The target is an XRE family plasmid maintenance system antidote protein from Acidobacteriaceae: MPQPFAIHPGDILLTEFMEPLGLTAYRLAKDLHVSVPRMNDVVRGKRSISADTALRLGIYFGLPAQFWLNLQNDYDLRLAKSNALAKVQPRLAA

The starting design is an 83-residue minibinder: QLEEEIKKILKSSNVKDEKLKKLYEEIEDFMDDWFQLFVSSFKEAFGSDSGDEDDRVEKITKRAQKMISRIEIRKLKKLLKEQ

Modelled complex:
């Protein structure tokens, strides 16, 4: 089965926030007070943006944490779609 | 950019339009959905501040489209090799 099309929010963090400001994952990790491996994994798309990370990013970049969590939820939903979901029937048809 | 790469691939391989059409429609559907998600999330975060934020959304969307198009071109090339 081909992989679904999805954009990890770490890609957005890297290309649209960090790169324009000249921020490395190392500098961002220091400024957010998180470990460098944690930030590297997020930026590389290997770790989800947790609520804690979203709150720190929100304070740092001046965005609500919900912005990051919306992008993460979309990514997670796209990856989670499967044929098994067809077994679930709606309770309320209307 | 994505359309240009797809046209180049179609020219070189003369691949069946049905599979390529479905793949291209999936890419367009994904980009439309993601763009709407991003714009609504960004506007929700900033309210009605539109000027600089609209330019930033446009730039981010173009960069996201390039990233997605590279992924989808890789998938398209794999499909073409299997034929």

The site spans the target's loop residues Q3 to I7 and G62 to P64, along with I12, T15, E16, F17, F67, N70, L71, D74 and R78 in its helices. All structures here are predicted, and every effect on binding is computed from them rather than measured. The starting design, which is the first running best, has no reliable placement on the target.

## Design 1: A45S

Q: What does A45S do in binder helix 2, where the alanine has no dependable contacts?

A: Predicted binding is unchanged. The added hydroxyl leaves the placement uncertain, and the starting design stays.

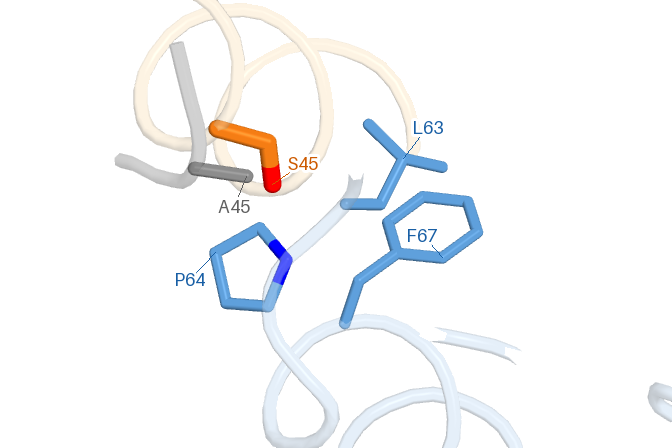
A45S near target L63, P64 and F67, with the old side chain gray, the new one orange and target residues blue. Dashes in these pictures mark polar contacts in a single prediction; a bond that most other predictions lack is treated as absent in the text.

## Design 2: F46I

Q: Binder F46, also in helix 2, has no established partners either. What follows from F46I?

A: Computed binding stays level. The binder is no more clearly placed with a branched side chain than with the ring.

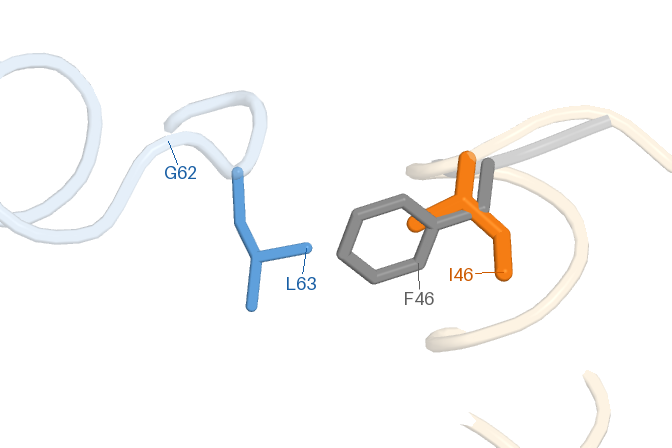
F46I beside target G62 and L63.

## Design 3: F30N and F42D

Q: What if F30N and F42D make two helix 2 phenylalanines, both of uncertain contacts, polar?

A: Predicted binding is reduced, and the pose remains unresolved. Losing hydrophobic surface may be the cause, though neither mutation can be singled out.

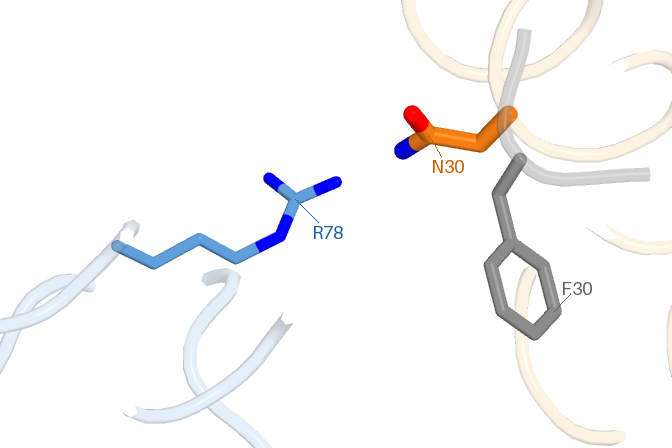
F30N near target R78, with the old binder laid onto the new pose.

## Design 4: L37I and K75V

Q: How do L37I in helix 2 and K75V in helix 3 fare, at positions with no defined contacts so far?

A: Computed binding goes up greatly, making this the running best. The binder now has a clear pose, with I37 against target F67, N70 and L71, and V75 against target F5. Both branched side chains plausibly suit these largely nonpolar patches, but their shares of the gain are unknown.

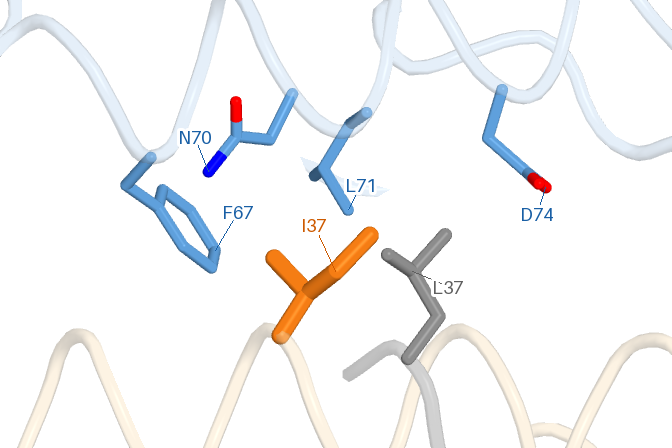
L37I among target F67, N70, L71 and D74.

## Design 5: F38S

Q: Binder F38 in helix 2 rests on target F67 and L71. What is the effect of F38S?

A: Predicted binding is about the same, and the mutation is not kept. The serine only grazes target F67, while binder W34 gains contact with target P9, which may offset the missing ring.

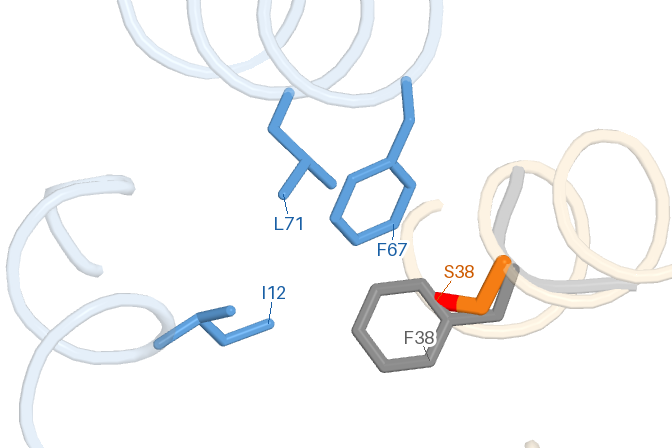
F38S with target I12, F67 and L71.

## Design 6: I27Y and R70K

Q: Binder I27 in helix 2 touches target F5, and R70 in helix 3 forms a salt bridge with target E16. What do I27Y and R70K do?

A: This is a poorer predicted binder. K70 keeps the bridge, but Y27 hardly reaches target F5. Some contacts form further along helix 2, while binder D33 loses target R78 and binder W34 loses target L71. Tyrosine may fit badly, although the lysine could also contribute.

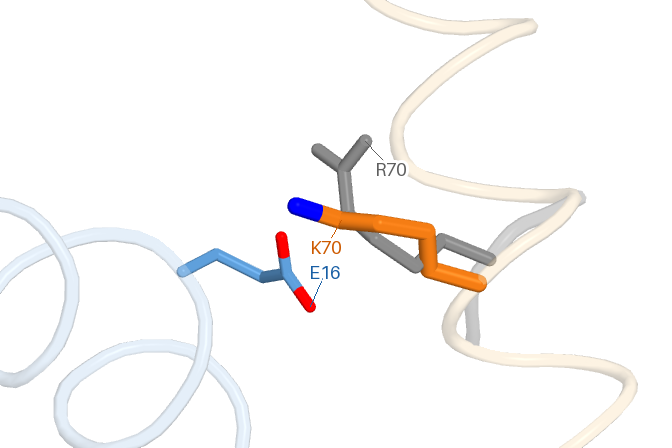
R70K beside target E16.

## Design 7: E18P

Q: Binder E18, early in helix 2, makes no consistent target contact. How does E18P turn out?

A: Predicted binding is improved, and E18P joins the running best. Proline has no steady partner either, so contacts do not explain the gain. It might stiffen the start of the helix.

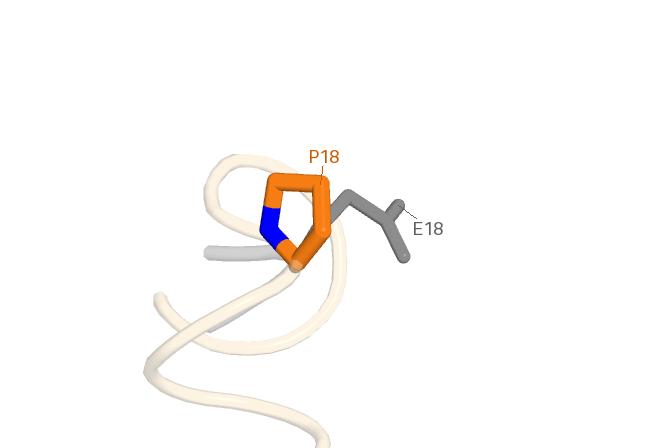
E18P, with no target residue near enough to draw.

## Design 8: I71K

Q: Binder I71 in helix 3 lies against target I12 and E16. What happens with I71K?

A: Computed binding goes down sharply. The lysine forms a salt bridge with target D11, the pose shifts, and binder E26 loses its hydrogen bond to the backbone of target F5. The new charge pair apparently cannot replace nonpolar packing.

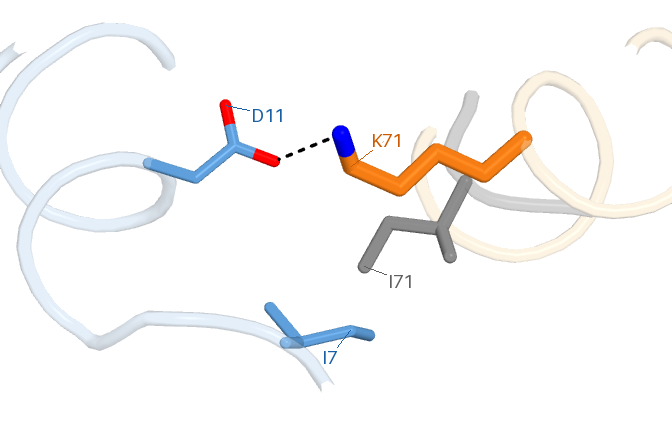
I71K with target I7 and D11, the old binder laid onto the new pose.

## Design 9: F30W

Q: In helix 2, binder F30 contacts target F5, A6, I7 and R78. What comes of enlarging it with F30W?

A: Predicted binding is reduced. Tryptophan retains the other partners but loses target A6, suggesting that the bigger ring sits less snugly along the loop.

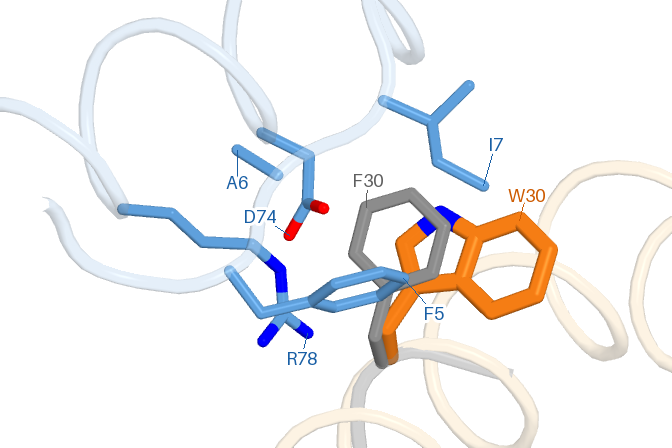
F30W among target F5, A6, I7, D74 and R78.

## Design 10: M67Q

Q: Binder M67 in helix 3 leans on target E16. What does M67Q do?

A: The design is a far poorer predicted binder, and it can no longer be placed reliably. Glutamine is similar in length but polar, so methionine's nonpolar character probably matters here.

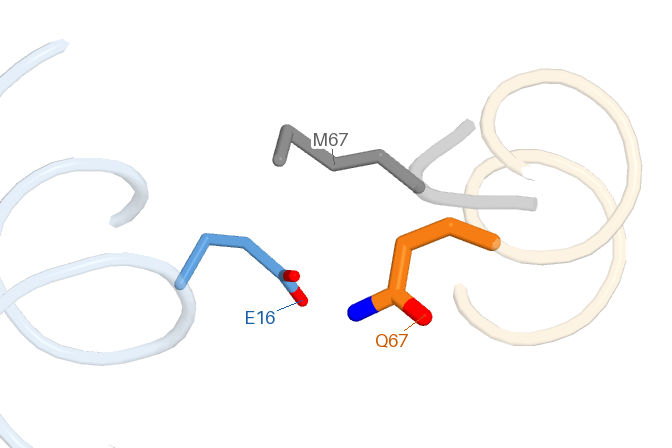
M67Q near target E16, with the variant laid onto the earlier design's pose.

## Design 11: I37S and F38Y

Q: Binder I37 and F38 both meet target F67 and L71, and I37 also meets target N70. How do I37S and F38Y fare together?

A: Computed binding falls steeply. S37 just brushes target N70 and L71, Y38 keeps only target F67, and binder W34 loses target I7 and D74. Thinner packing at position 37 is a plausible cause, but the tyrosine's part cannot be separated.

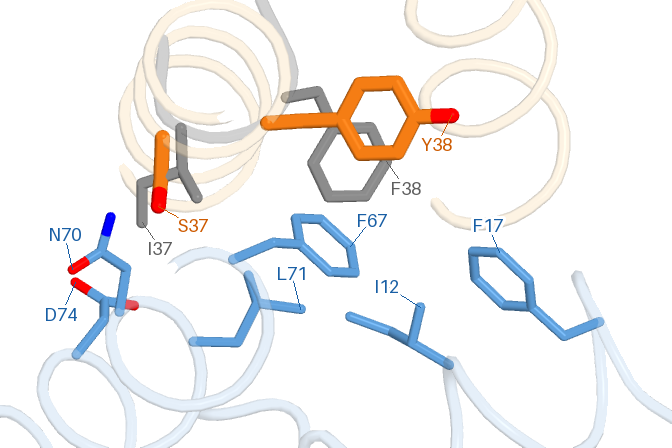
I37S and F38Y with target I12, F17, F67, N70, L71 and D74.

## Design 12: F30S

Q: What if F30S removes the binder ring that contacts target F5, A6, I7 and R78?

A: Predicted binding is essentially unchanged, and F30 stays. Serine still touches target F5 and R78. The position seems to tolerate a smaller side chain more readily than the extra bulk of tryptophan.

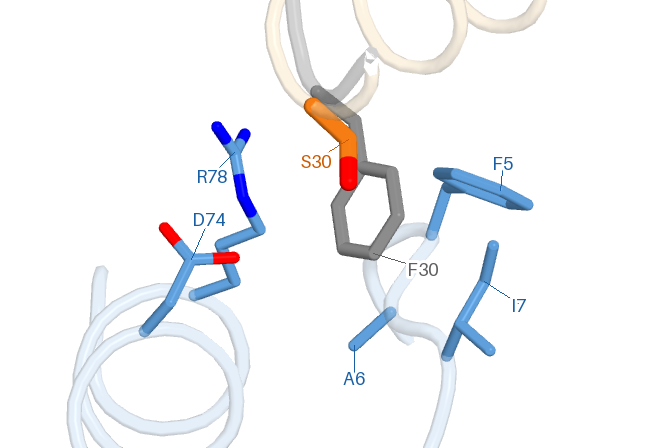
F30S among target F5, A6, I7, D74 and R78.

## Design 13: I27L

Q: Binder I27 sits against target F5. What follows when I27L moves the side chain's branch point?

A: Predicted binding is greatly reduced. Leucine still touches target F5 and some new contacts appear, but binder E26 loses its hydrogen bond to that residue's backbone, and binder D29 its salt bridge with target R78. Isoleucine's shape may help seat the helix, which would also fit the result with I27Y.

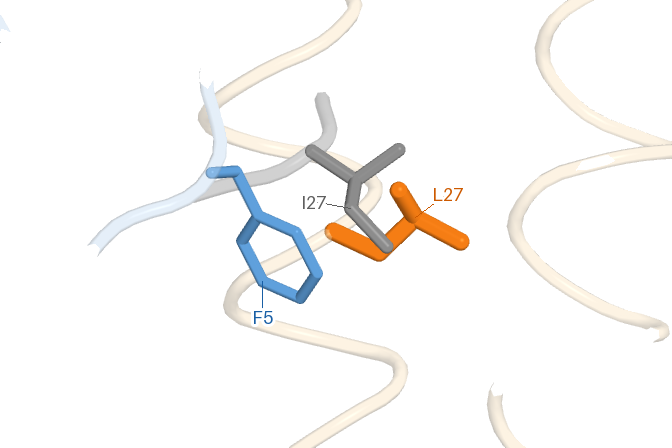
I27L beside target F5.

## Design 14: W34Q

Q: Binder W34 in helix 2 contacts target I7, I12, L71 and D74, hydrogen bonding to the last. What is the result of W34Q?

A: Computed binding drops a long way. The pose shifts, with glutamine touching target F67 and hydrogen bonding to target N70, while binder F30 leaves target F5. The indole likely anchors the binder by combining a broad nonpolar face with a hydrogen bond donor.

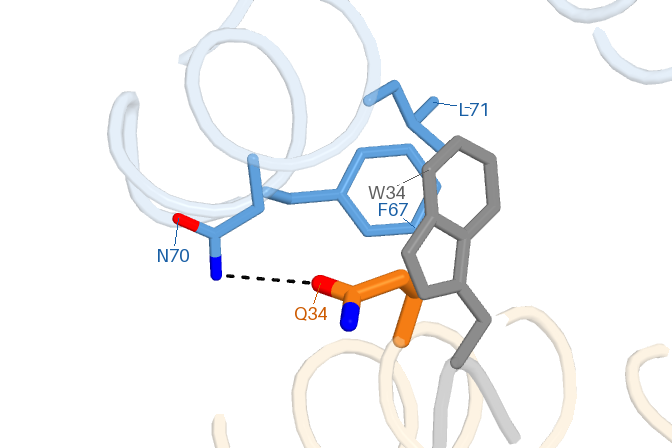
W34Q with target F67, N70 and L71, the old binder laid onto the new pose.

## Design 15: F38V

Q: How does F38V fare, given that the binder's ring lies on target F67 and L71?

A: It makes a much poorer predicted binder. Valine finds no lasting contact, binder E26 loses its hydrogen bond to target F5, and binder W34 its packing against target D74. Since serine is tolerated in design 5, ring loss alone is an unlikely explanation. Valine's branching near the backbone may disturb the helix.

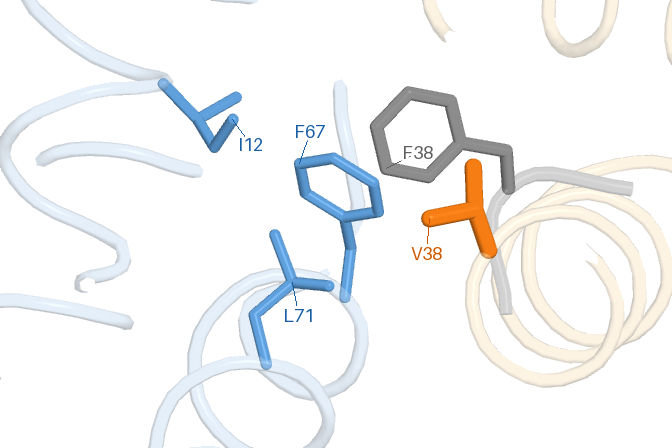
F38V with target I12, F67 and L71.

## Design 16: F42I and E44F

Q: Late in helix 2, binder F42 touches target L63 and binder E44 touches target P64. What do F42I and E44F bring?

A: Predicted binding is strongly reduced. I42 meets target F67 instead and F44 meets target Q66, while polar links to target F5 and R78 disappear. Repacking one end of the helix may unsettle the other, and either mutation could be responsible.

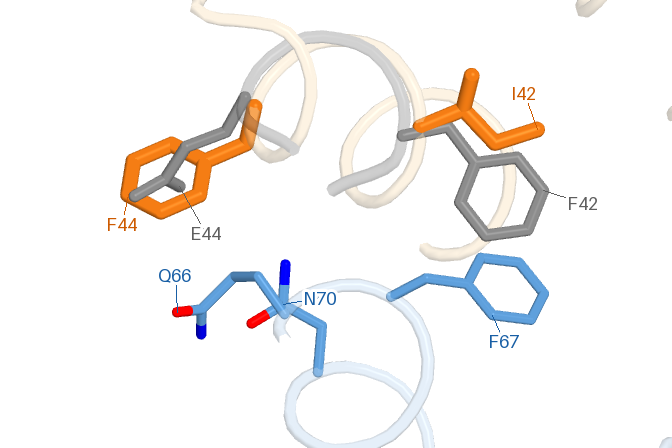
F42I and E44F with target Q66, F67 and N70, the old binder laid onto the new pose.

## Design 17: L23R

Q: Binder L23 in helix 2 lightly touches target F5. What happens with L23R?

A: Computed binding goes up, and this becomes the running best. Arginine lies against target F5 and hydrogen bonds to the backbone of target Q3, and binder E26 adds packing against target F5. The long side chain and polar tip seem to suit this loop, outweighing losses such as the bridge from binder D29 to target R78.

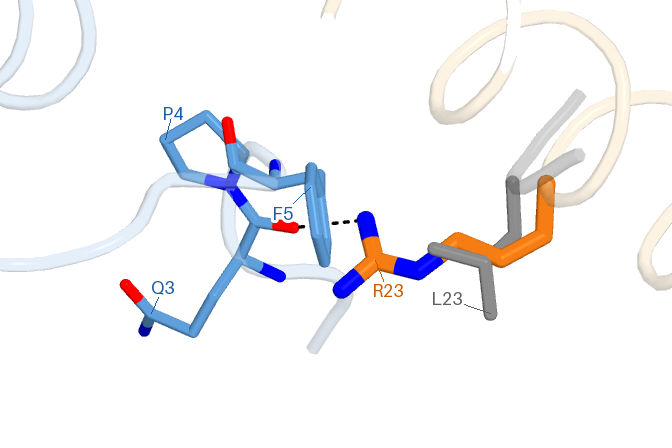
L23R beside target Q3, P4 and F5.

## Design 18: W34H and I71K

Q: Binder W34 touches target I7, I12 and L71 and hydrogen bonds to target D74, while binder I71 meets target I12 and E16. What do W34H and I71K do together?

A: Predicted binding is greatly reduced, and no dependable pose remains. I71K is damaging by itself in design 8, so the smaller histidine ring may or may not add to the loss.

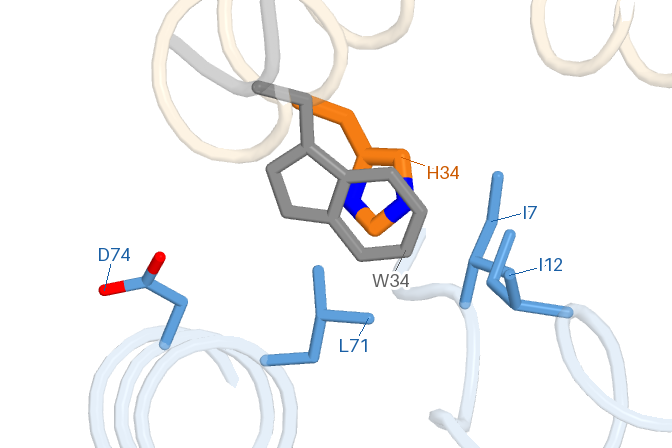
W34H with target I7, I12, L71 and D74.

## What the target wants

The best design overall carries E18P, L23R, L37I and K75V: QLEEEIKKILKSSNVKDPKLKKRYEEIEDFMDDWFQIFVSSFKEAFGSDSGDEDDRVEKITKRAQKMISRIEIRVLKKLLKEQ

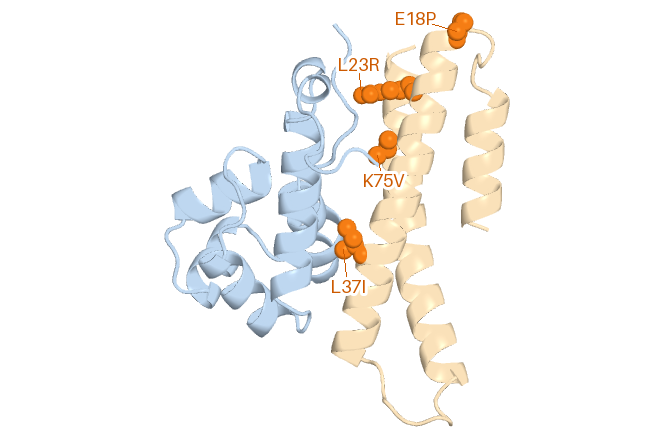
The final complex, with the target pale blue, the binder pale orange and side chains that differ from the start as orange spheres.

This is a far better predicted binder than the start, with a confidently modelled interface along helices 2 and 3.

On binder helix 2, the predictions favor tryptophan at 34, joining nonpolar packing to a hydrogen bond with target D74, and isoleucine at 27 and arginine at 23 around target F5. They favor binder I37 and V75 as a pair, and proline at 18 away from the interface. On helix 3, they favor nonpolar M67 and I71 against target I12, E16 and F17. The modelled interface also pairs binder R70 and R74 with target E16 and binder D33 with target R78, and sets binder F42, A45 and F46 against target L63, though no design isolates the value of these contacts.

Binder positions 30 and 38 each accept serine without predicted gain. The predictions favor avoiding tryptophan at 30, valine at 38, leucine at 27, glutamine at 34 or 67 and lysine at 71, as well as the pairs I27Y with R70K, F30N with F42D, I37S with F38Y, and F42I with E44F.